# Side-chain changes in a minibinder against an NlpE N-terminal domain-containing protein

The binder covered a patch of β-strands and adjoining loops on an NlpE N-terminal domain-containing protein from Bacteroidota. The strands offered aliphatic and hydroxyl-bearing side chains, the loops carried a phenylalanine and a tryptophan, and arginines lay nearby.

Target sequence: MKAFFTILILISSMTVFSQVDKSAGDYLRTLKTDNGDLIEYKLTLNEDGTFIFHSYSNIKQAVPPETNTYGKGKWTVENNVISFFADKQKDIDKKNTLDFTNSKARFITKNPRNKTDQIIKTRLQFLQSDIFWMARIEMFKI

Starting binder, 63 residues: QNNEKKEIMKIIKAILMIKIIELEKKKKKGGKEEKEKIEIKIQILMQMMPQLETLMKKKQEQQ

Modelled complex:
Amino acid sequence: MKAFFTILILISSMTVFSQVDKSAGDYLRTLKTDNGDLIEYKLTLNEDGTFIFHSYSNIKQAVPPETNTYGKGKWTVENNVISFFADKQKDIDKKNTLDFTNSKARFITKNPRNKTDQIIKTRLQFLQSDIFWMARIEMFKI
Amino acid sequence: QNNEKKEIMKIIKAILMIKIIELEKKKKKGGKEEKEKIEIKIQILMQMMPQLETLMKKKQEQQ
């Protein structure tokens, strides 16, 4: 009885670490227009459960044309869905103004059992966010 | 005057929102490549709106 529950706990813990290991990494989205406007979103998911985010934009008609915004906090993964959290006292400051709390993204990667020649890029597909421009974004693992 | 600048900024923000709505409608009708181009334009317009809000806050802090 006790040995069985101990083994179940160990197996469950190994599953969580596997999802974190697969999901952790650097993700990028580059958006560029024909006339040279540029947005770059960079997101790093660290294995320790922290994240950092950077948005760079160079939009000719904006004032100023170049801007940088940042976010940081913690992330978790369950059933290939990544949930973000930012502590208002620790993670929000003058530099890190973006609050990723309530943001969720689906982790998508090729299933090893899928033997087809289908190309599936490893990516995050945002499902929701209180940051209105983030809610529609896919970001690709680099 | 500050009131005129605030009113102009509200008008610009409203124009950006109208353009975003029009692009969303156009995006539904397009193919895959056209949808991606339109999504990029929507993201550009969305990024301009926070910059307008930041400029308004800076002027508020100065006076």

All structures and effects on binding were computed rather than measured. The binder met the target mainly through its second helix, and each round altered the working design, the best sequence so far.

## p.Glu36Lys + p.Gln47Met

With p.Glu36Lys + p.Gln47Met, computed binding went down. In the second helix, Glu36 had formed a salt bridge with target Arg29, while Gln47 had hydrogen-bonded to target Tyr41 and rested against Ile39 and Trp133. The variant could not be placed reliably, but neither replacement was chemically suited to preserving those polar contacts.

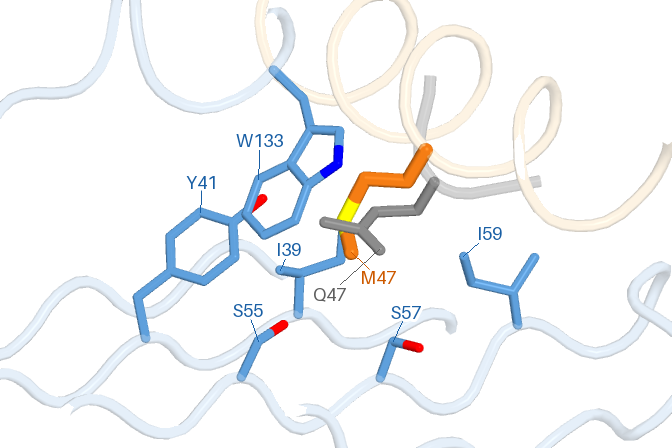
The p.Gln47Met change near target Ile39, Tyr41 and Trp133, with the old side chain gray, the new one orange and target residues blue. The close-ups each come from a single predicted structure, whose polar contacts are dashed; some don't hold up in repeat predictions, and the text doesn't count them.

## p.Ile44Val + p.Pro50Ala

The p.Ile44Val + p.Pro50Ala variant was predicted to bind far more tightly and became the working design. Binder Ile44 had touched target Thr33, Ile39 and Ile59; the smaller valine kept only Ile59, while binder Gln43 gained packing against target Ile39 and Tyr41. Alanine, like proline, lay against target Phe132. Removing proline may have regularized the helix, and valine may have let it settle closer, but the effects were not separated.

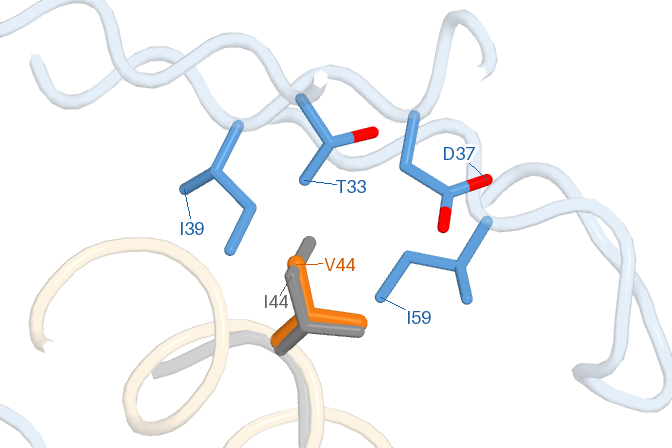
The p.Ile44Val change beside target Thr33, Ile39 and Ile59.

## p.Gln43Asp + p.Met49Gln

Computed binding fell sharply with p.Gln43Asp + p.Met49Gln. Binder Gln43 had nestled among target Leu31, Ile39, Tyr41 and Ile137, hydrogen-bonding to Tyr41 and the Trp133 backbone. Aspartate kept only Leu31 and formed salt bridges with target Arg29 and Arg136, probably poor compensation for vacating a largely nonpolar site. Binder position 49 still touched target Phe132.

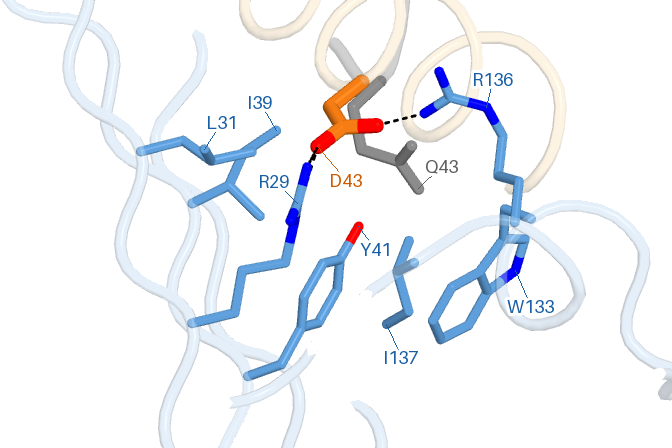
The p.Gln43Asp change with target Arg29, Leu31, Tyr41 and Arg136.

## p.Glu24Arg + p.Lys27Asn

The pair p.Glu24Arg + p.Lys27Asn left predicted binding about the same and was not kept. In the first helix, Glu24 had paired with target Arg136, while Lys27 had held a like charge near it. Neither replacement made a lasting contact, so the lost attraction and repulsion may have cancelled.

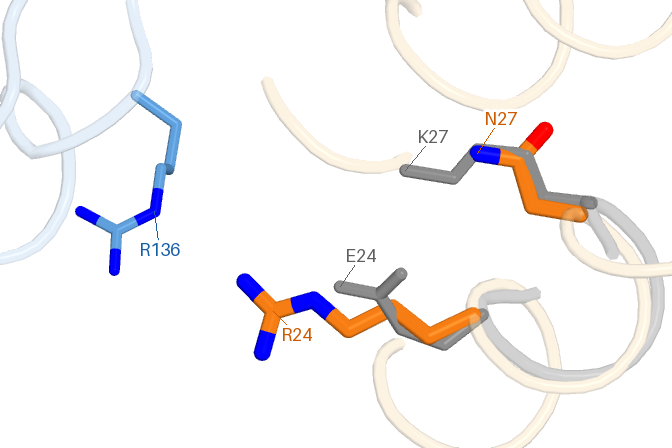
The p.Glu24Arg + p.Lys27Asn changes with target Arg136.

## p.Ile40Lys + p.Gln51Leu

A binder carrying p.Ile40Lys + p.Gln51Leu was predicted to bind far more weakly. Its Ile40 had covered target Leu31 and Lys32, and its Gln51 had met target Thr67. No dependable bound model emerged. Lysine beside a leucine and another lysine could have been costly, as could leucine facing a polar threonine.

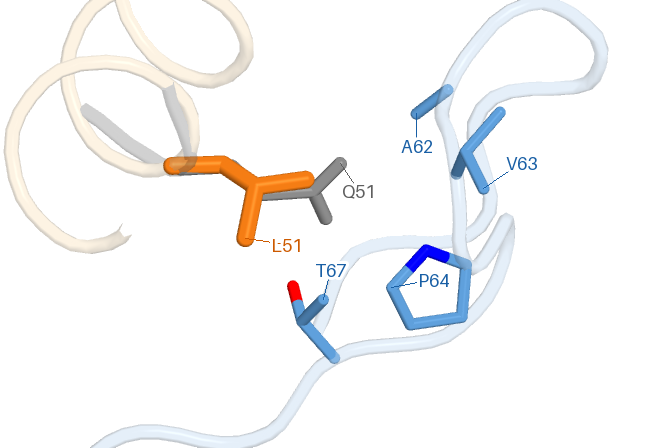
The p.Gln51Leu change, overlaid on the earlier pose, near target Pro64 and Thr67.

## p.Gln47Glu + p.Glu53Met

After p.Gln47Glu + p.Glu53Met, computed binding dropped steeply. Binder Glu47 kept the contacts with target Ile39 and Tyr41 and added a hydrogen bond to Ser55, but lost Trp133. Binder Met53 leaned on target Phe132, which glutamate had only grazed. The cost of burying a charge at position 47 plausibly outweighed these additions.

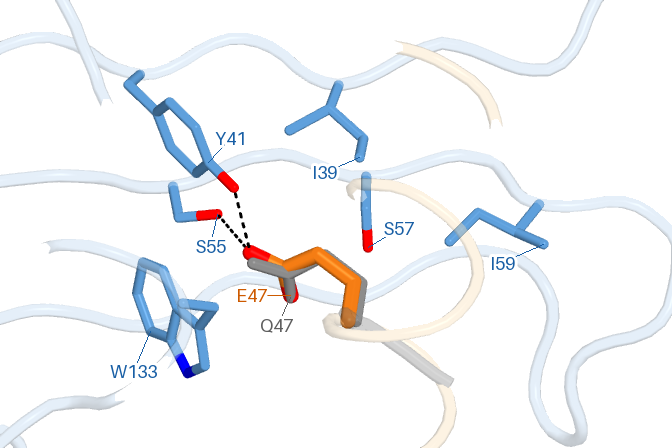
The p.Gln47Glu change among target Ile39, Tyr41, Ser55 and Trp133.

## p.Glu24Lys + p.Gln43Met

Weaker binding was predicted for p.Glu24Lys + p.Gln43Met. Methionine fitted against target Leu31, Tyr41, Trp133 and Ile137 but lacked both of glutamine's hydrogen bonds. Salt bridges from binder positions 24, 36 and 39 to the target arginines also disappeared, so either loss could have contributed.

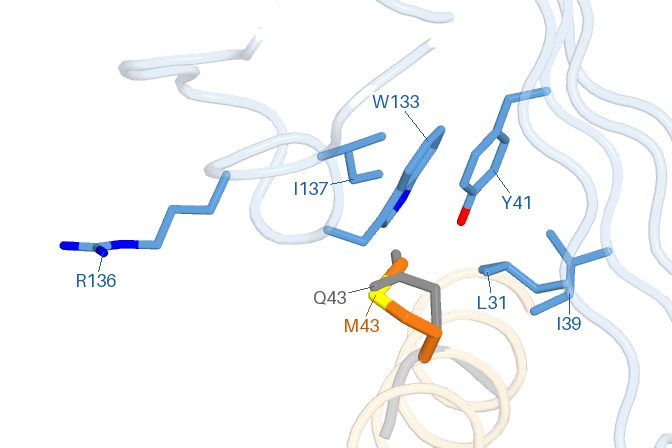
The p.Gln43Met change among target Leu31, Tyr41, Trp133 and Ile137.

## p.Lys37Tyr + p.Gln43Ile

Computed binding held level with p.Lys37Tyr + p.Gln43Ile, and the working design stood. Isoleucine touched target Leu31, Tyr41 and Ile137 without glutamine's hydrogen bonds. Tyrosine packed against and hydrogen-bonded to target Asp34, which lysine had scarcely reached, perhaps offsetting that loss.

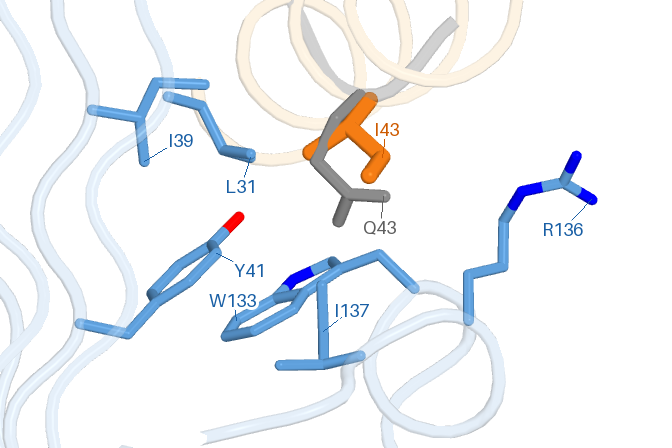
The p.Gln43Ile change beside target Leu31, Tyr41 and Ile137.

## p.Glu39Asp + p.Ile42Met

The changes p.Glu39Asp + p.Ile42Met made little predicted difference and were set aside. The shorter aspartate lost glutamate's salt bridge to target Arg136, and methionine lost isoleucine's marginal contact there. Other binder contacts with that arginine lapsed too, suggesting that it contributed little.

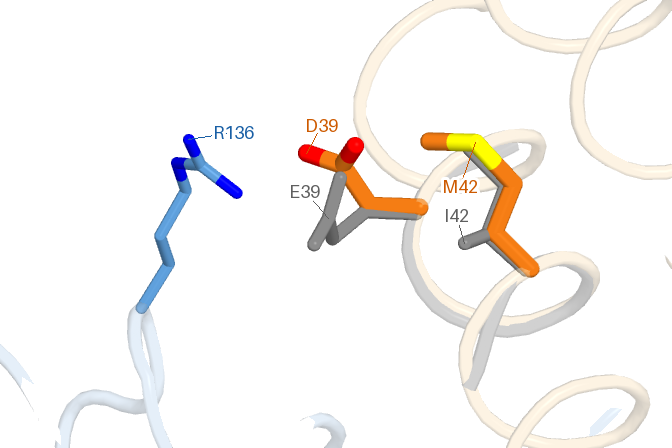
The p.Glu39Asp + p.Ile42Met changes with target Arg136.

## p.Glu39Asp + p.Ala50Lys

The p.Glu39Asp + p.Ala50Lys variant was predicted to bind more weakly. Alanine had touched only target Phe132; lysine also reached Trp133 and hydrogen-bonded to Thr69. Aspartate again lost the bridge to target Arg136, but this had been tolerated in the previous round, making a long, charged residue beside the aromatic rings the likelier cause.

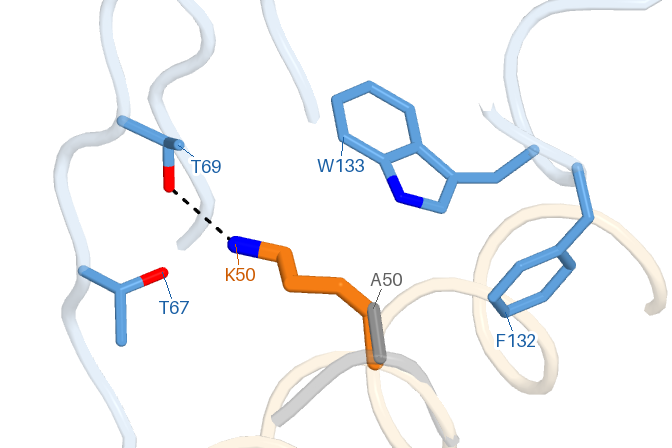
The p.Ala50Lys change near target Thr69, Phe132 and Trp133.

## p.Met46Lys + p.Gln51Lys

With p.Met46Lys + p.Gln51Lys, computed binding went up, and both changes entered the working design. Binder Gln51 had merely rested on target Thr67. Lys51 hydrogen-bonded to target Ser57, Thr67 and the backbone of Pro64 and Pro65, and lay along Ala62, Pro64 and Thr67. Binder Lys46 retained methionine's packing on target Phe132 and Trp133 but not Arg136. Hydroxyl and carbonyl oxygens suit an ammonium group, which may explain the gain, although neither change was tested alone.

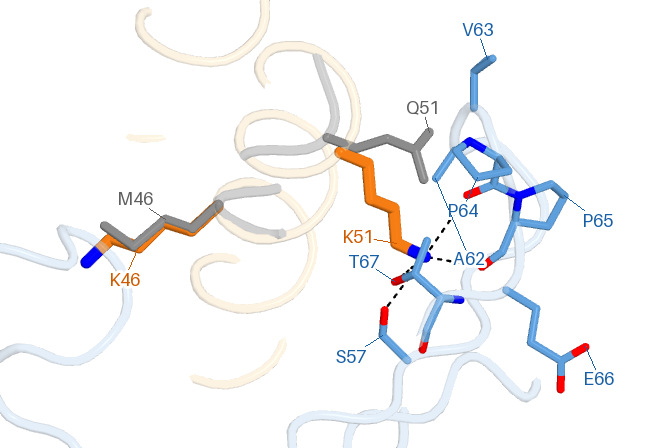
The p.Met46Lys + p.Gln51Lys changes with target Ser57, Pro64, Pro65 and Thr67.

## p.Gln47Ala + p.Ala50Asn

Far weaker binding was predicted for p.Gln47Ala + p.Ala50Asn. Binder Gln47 had engaged target Ile39 and Tyr41, and binder Ala50 had abutted target Phe132. The new arrangement was uncertain, but alanine could not supply glutamine's hydrogen bond, and polar asparagine may have suited the phenyl ring poorly.

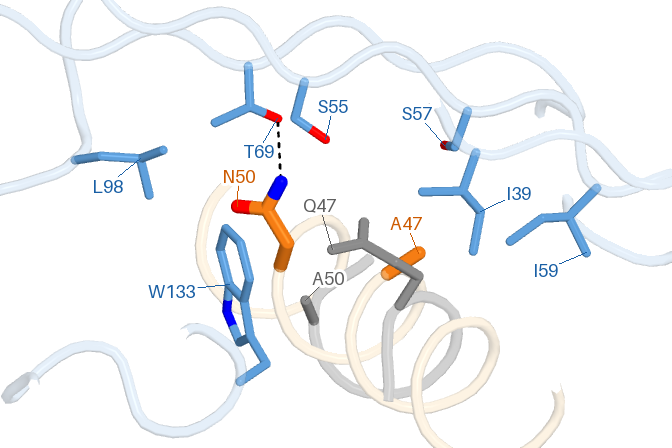
The p.Gln47Ala + p.Ala50Asn changes with target Ile39, Thr69 and Trp133.

## p.Ile40Thr + p.Thr54Arg

Predicted binding was essentially unchanged by p.Ile40Thr + p.Thr54Arg, which were not adopted. Binder Thr40, β-branched like isoleucine, preserved the contact with target Leu31 and added Lys32. Binder position 54, previously out of contact, only brushed target Thr67 and Thr69 as arginine.

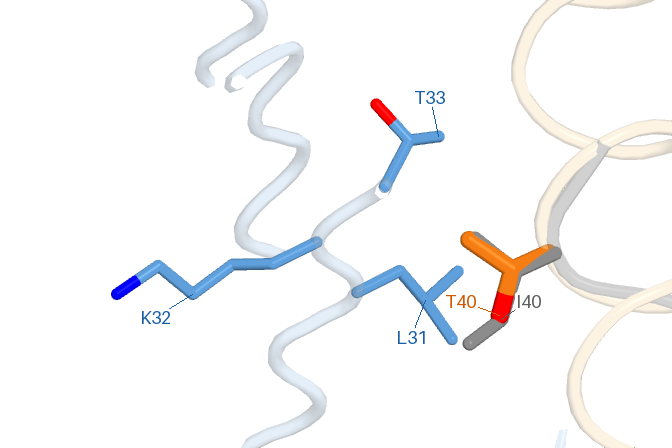
The p.Ile40Thr change beside target Leu31, Lys32 and Thr33.

## p.Gln43Ile + p.Gln47Tyr

Computed binding went far down with p.Gln43Ile + p.Gln47Tyr. Both glutamines had hydrogen-bonded to target Tyr41 and touched Ile39, and no convincing complex was obtained without them. Because isoleucine had been tolerated in another pairing, the bulky tyrosine or the combined loss of hydrogen bonds seemed the likelier explanation.

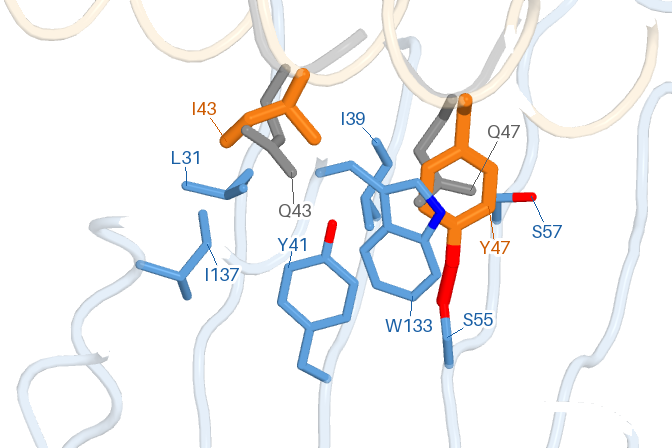
The p.Gln43Ile + p.Gln47Tyr changes with target Ile39, Tyr41 and Trp133.

## p.Ile38Leu + p.Ile40Thr

The p.Ile38Leu + p.Ile40Thr variant was predicted to bind about as tightly as the working design and did not replace it. Binder position 38 made no persistent contact in either form. Threonine again kept target Leu31 and added Lys32, apparently an adequate substitute for isoleucine.

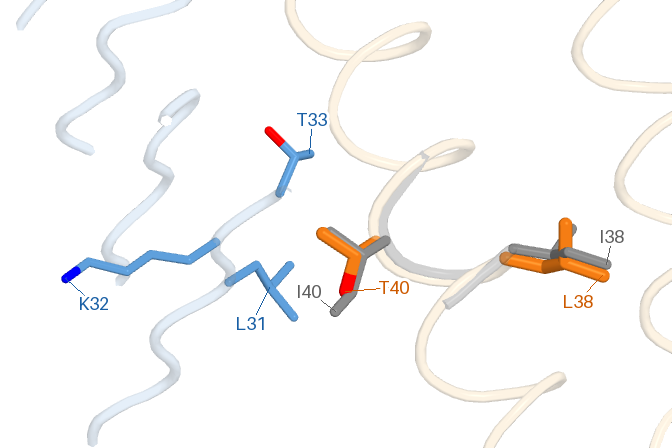
The p.Ile38Leu + p.Ile40Thr changes with target Leu31 and Lys32.

## p.Ala50Arg + p.Leu55Ile

Introducing p.Ala50Arg + p.Leu55Ile lowered computed binding. Arginine extended beyond target Phe132 to Trp133 and hydrogen-bonded to Thr67, while binder Lys51 lost its own bond to that threonine, suggesting competition between the neighboring cations. Isoleucine packed against target Val63, which leucine had only skimmed.

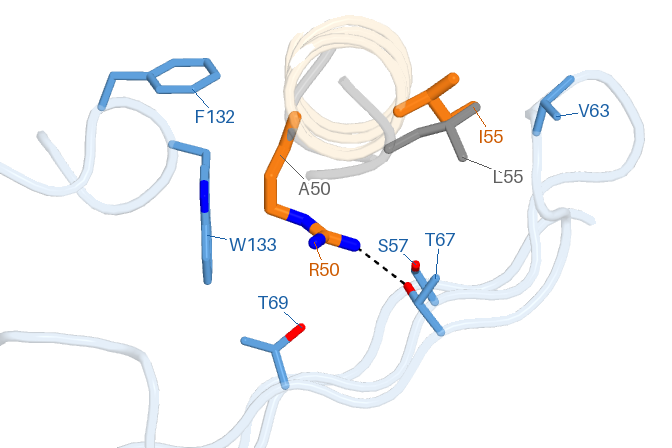
The p.Ala50Arg + p.Leu55Ile changes with target Val63, Thr67, Phe132 and Trp133.

## p.Ile18Thr + p.Leu55Gln

Computed binding hardly moved with p.Ile18Thr + p.Leu55Gln, and neither was retained. Position 18, in the first helix, remained without a stable target contact. Glutamine grazed target Val63, as leucine had, and also Pro64, consistent with a peripheral role.

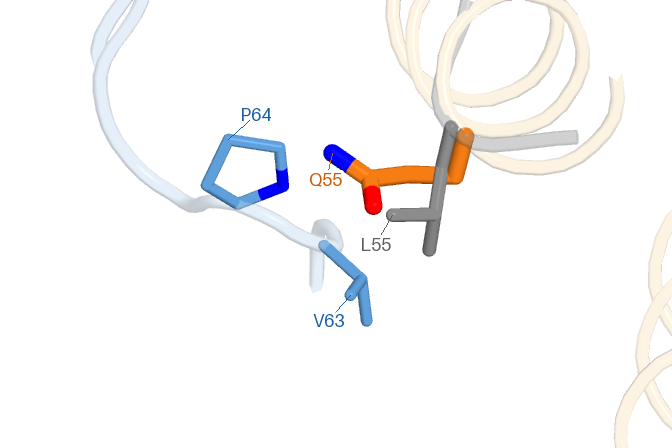
The p.Leu55Gln change near target Val63 and Pro64.

## The resulting design and the target's preferences

The best design carried p.Ile44Val + p.Met46Lys + p.Pro50Ala + p.Gln51Lys. It was predicted to bind far more tightly than the starting binder, through a confidently modelled interface.

Final sequence: QNNEKKEIMKIIKAILMIKIIELEKKKKKGGKEEKEKIEIKIQVLKQMMAKLETLMKKKQEQQ

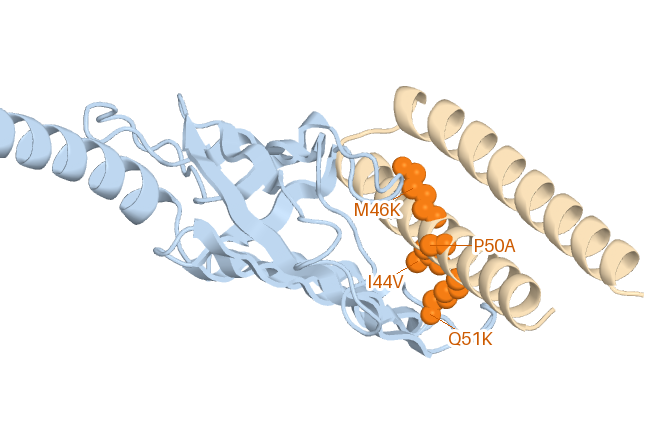
The final complex, with the target pale blue, the binder pale orange and side chains differing from the start as orange spheres.

The predictions favored a helix with glutamines at positions 43 and 47, neutral residues able both to pack on the strands and to hydrogen-bond to target Tyr41. Around them, they favored Val44 against target Ile59, a small Ala50 against target Phe132, and Lys51 among the target's hydroxyl and backbone oxygens. Binder Lys46 and Met49 covered the aromatic loop, binder Met48 met target Ile59, Gln61 and Ala62, and either isoleucine or threonine served at binder position 40.

Although changes always came in pairs, the predictions disfavored every variant that replaced binder Gln47, put lysine, arginine or asparagine at 50, put aspartate or methionine at 43, or put lysine at 40. Salt bridges to target Arg136 appeared dispensable by comparison.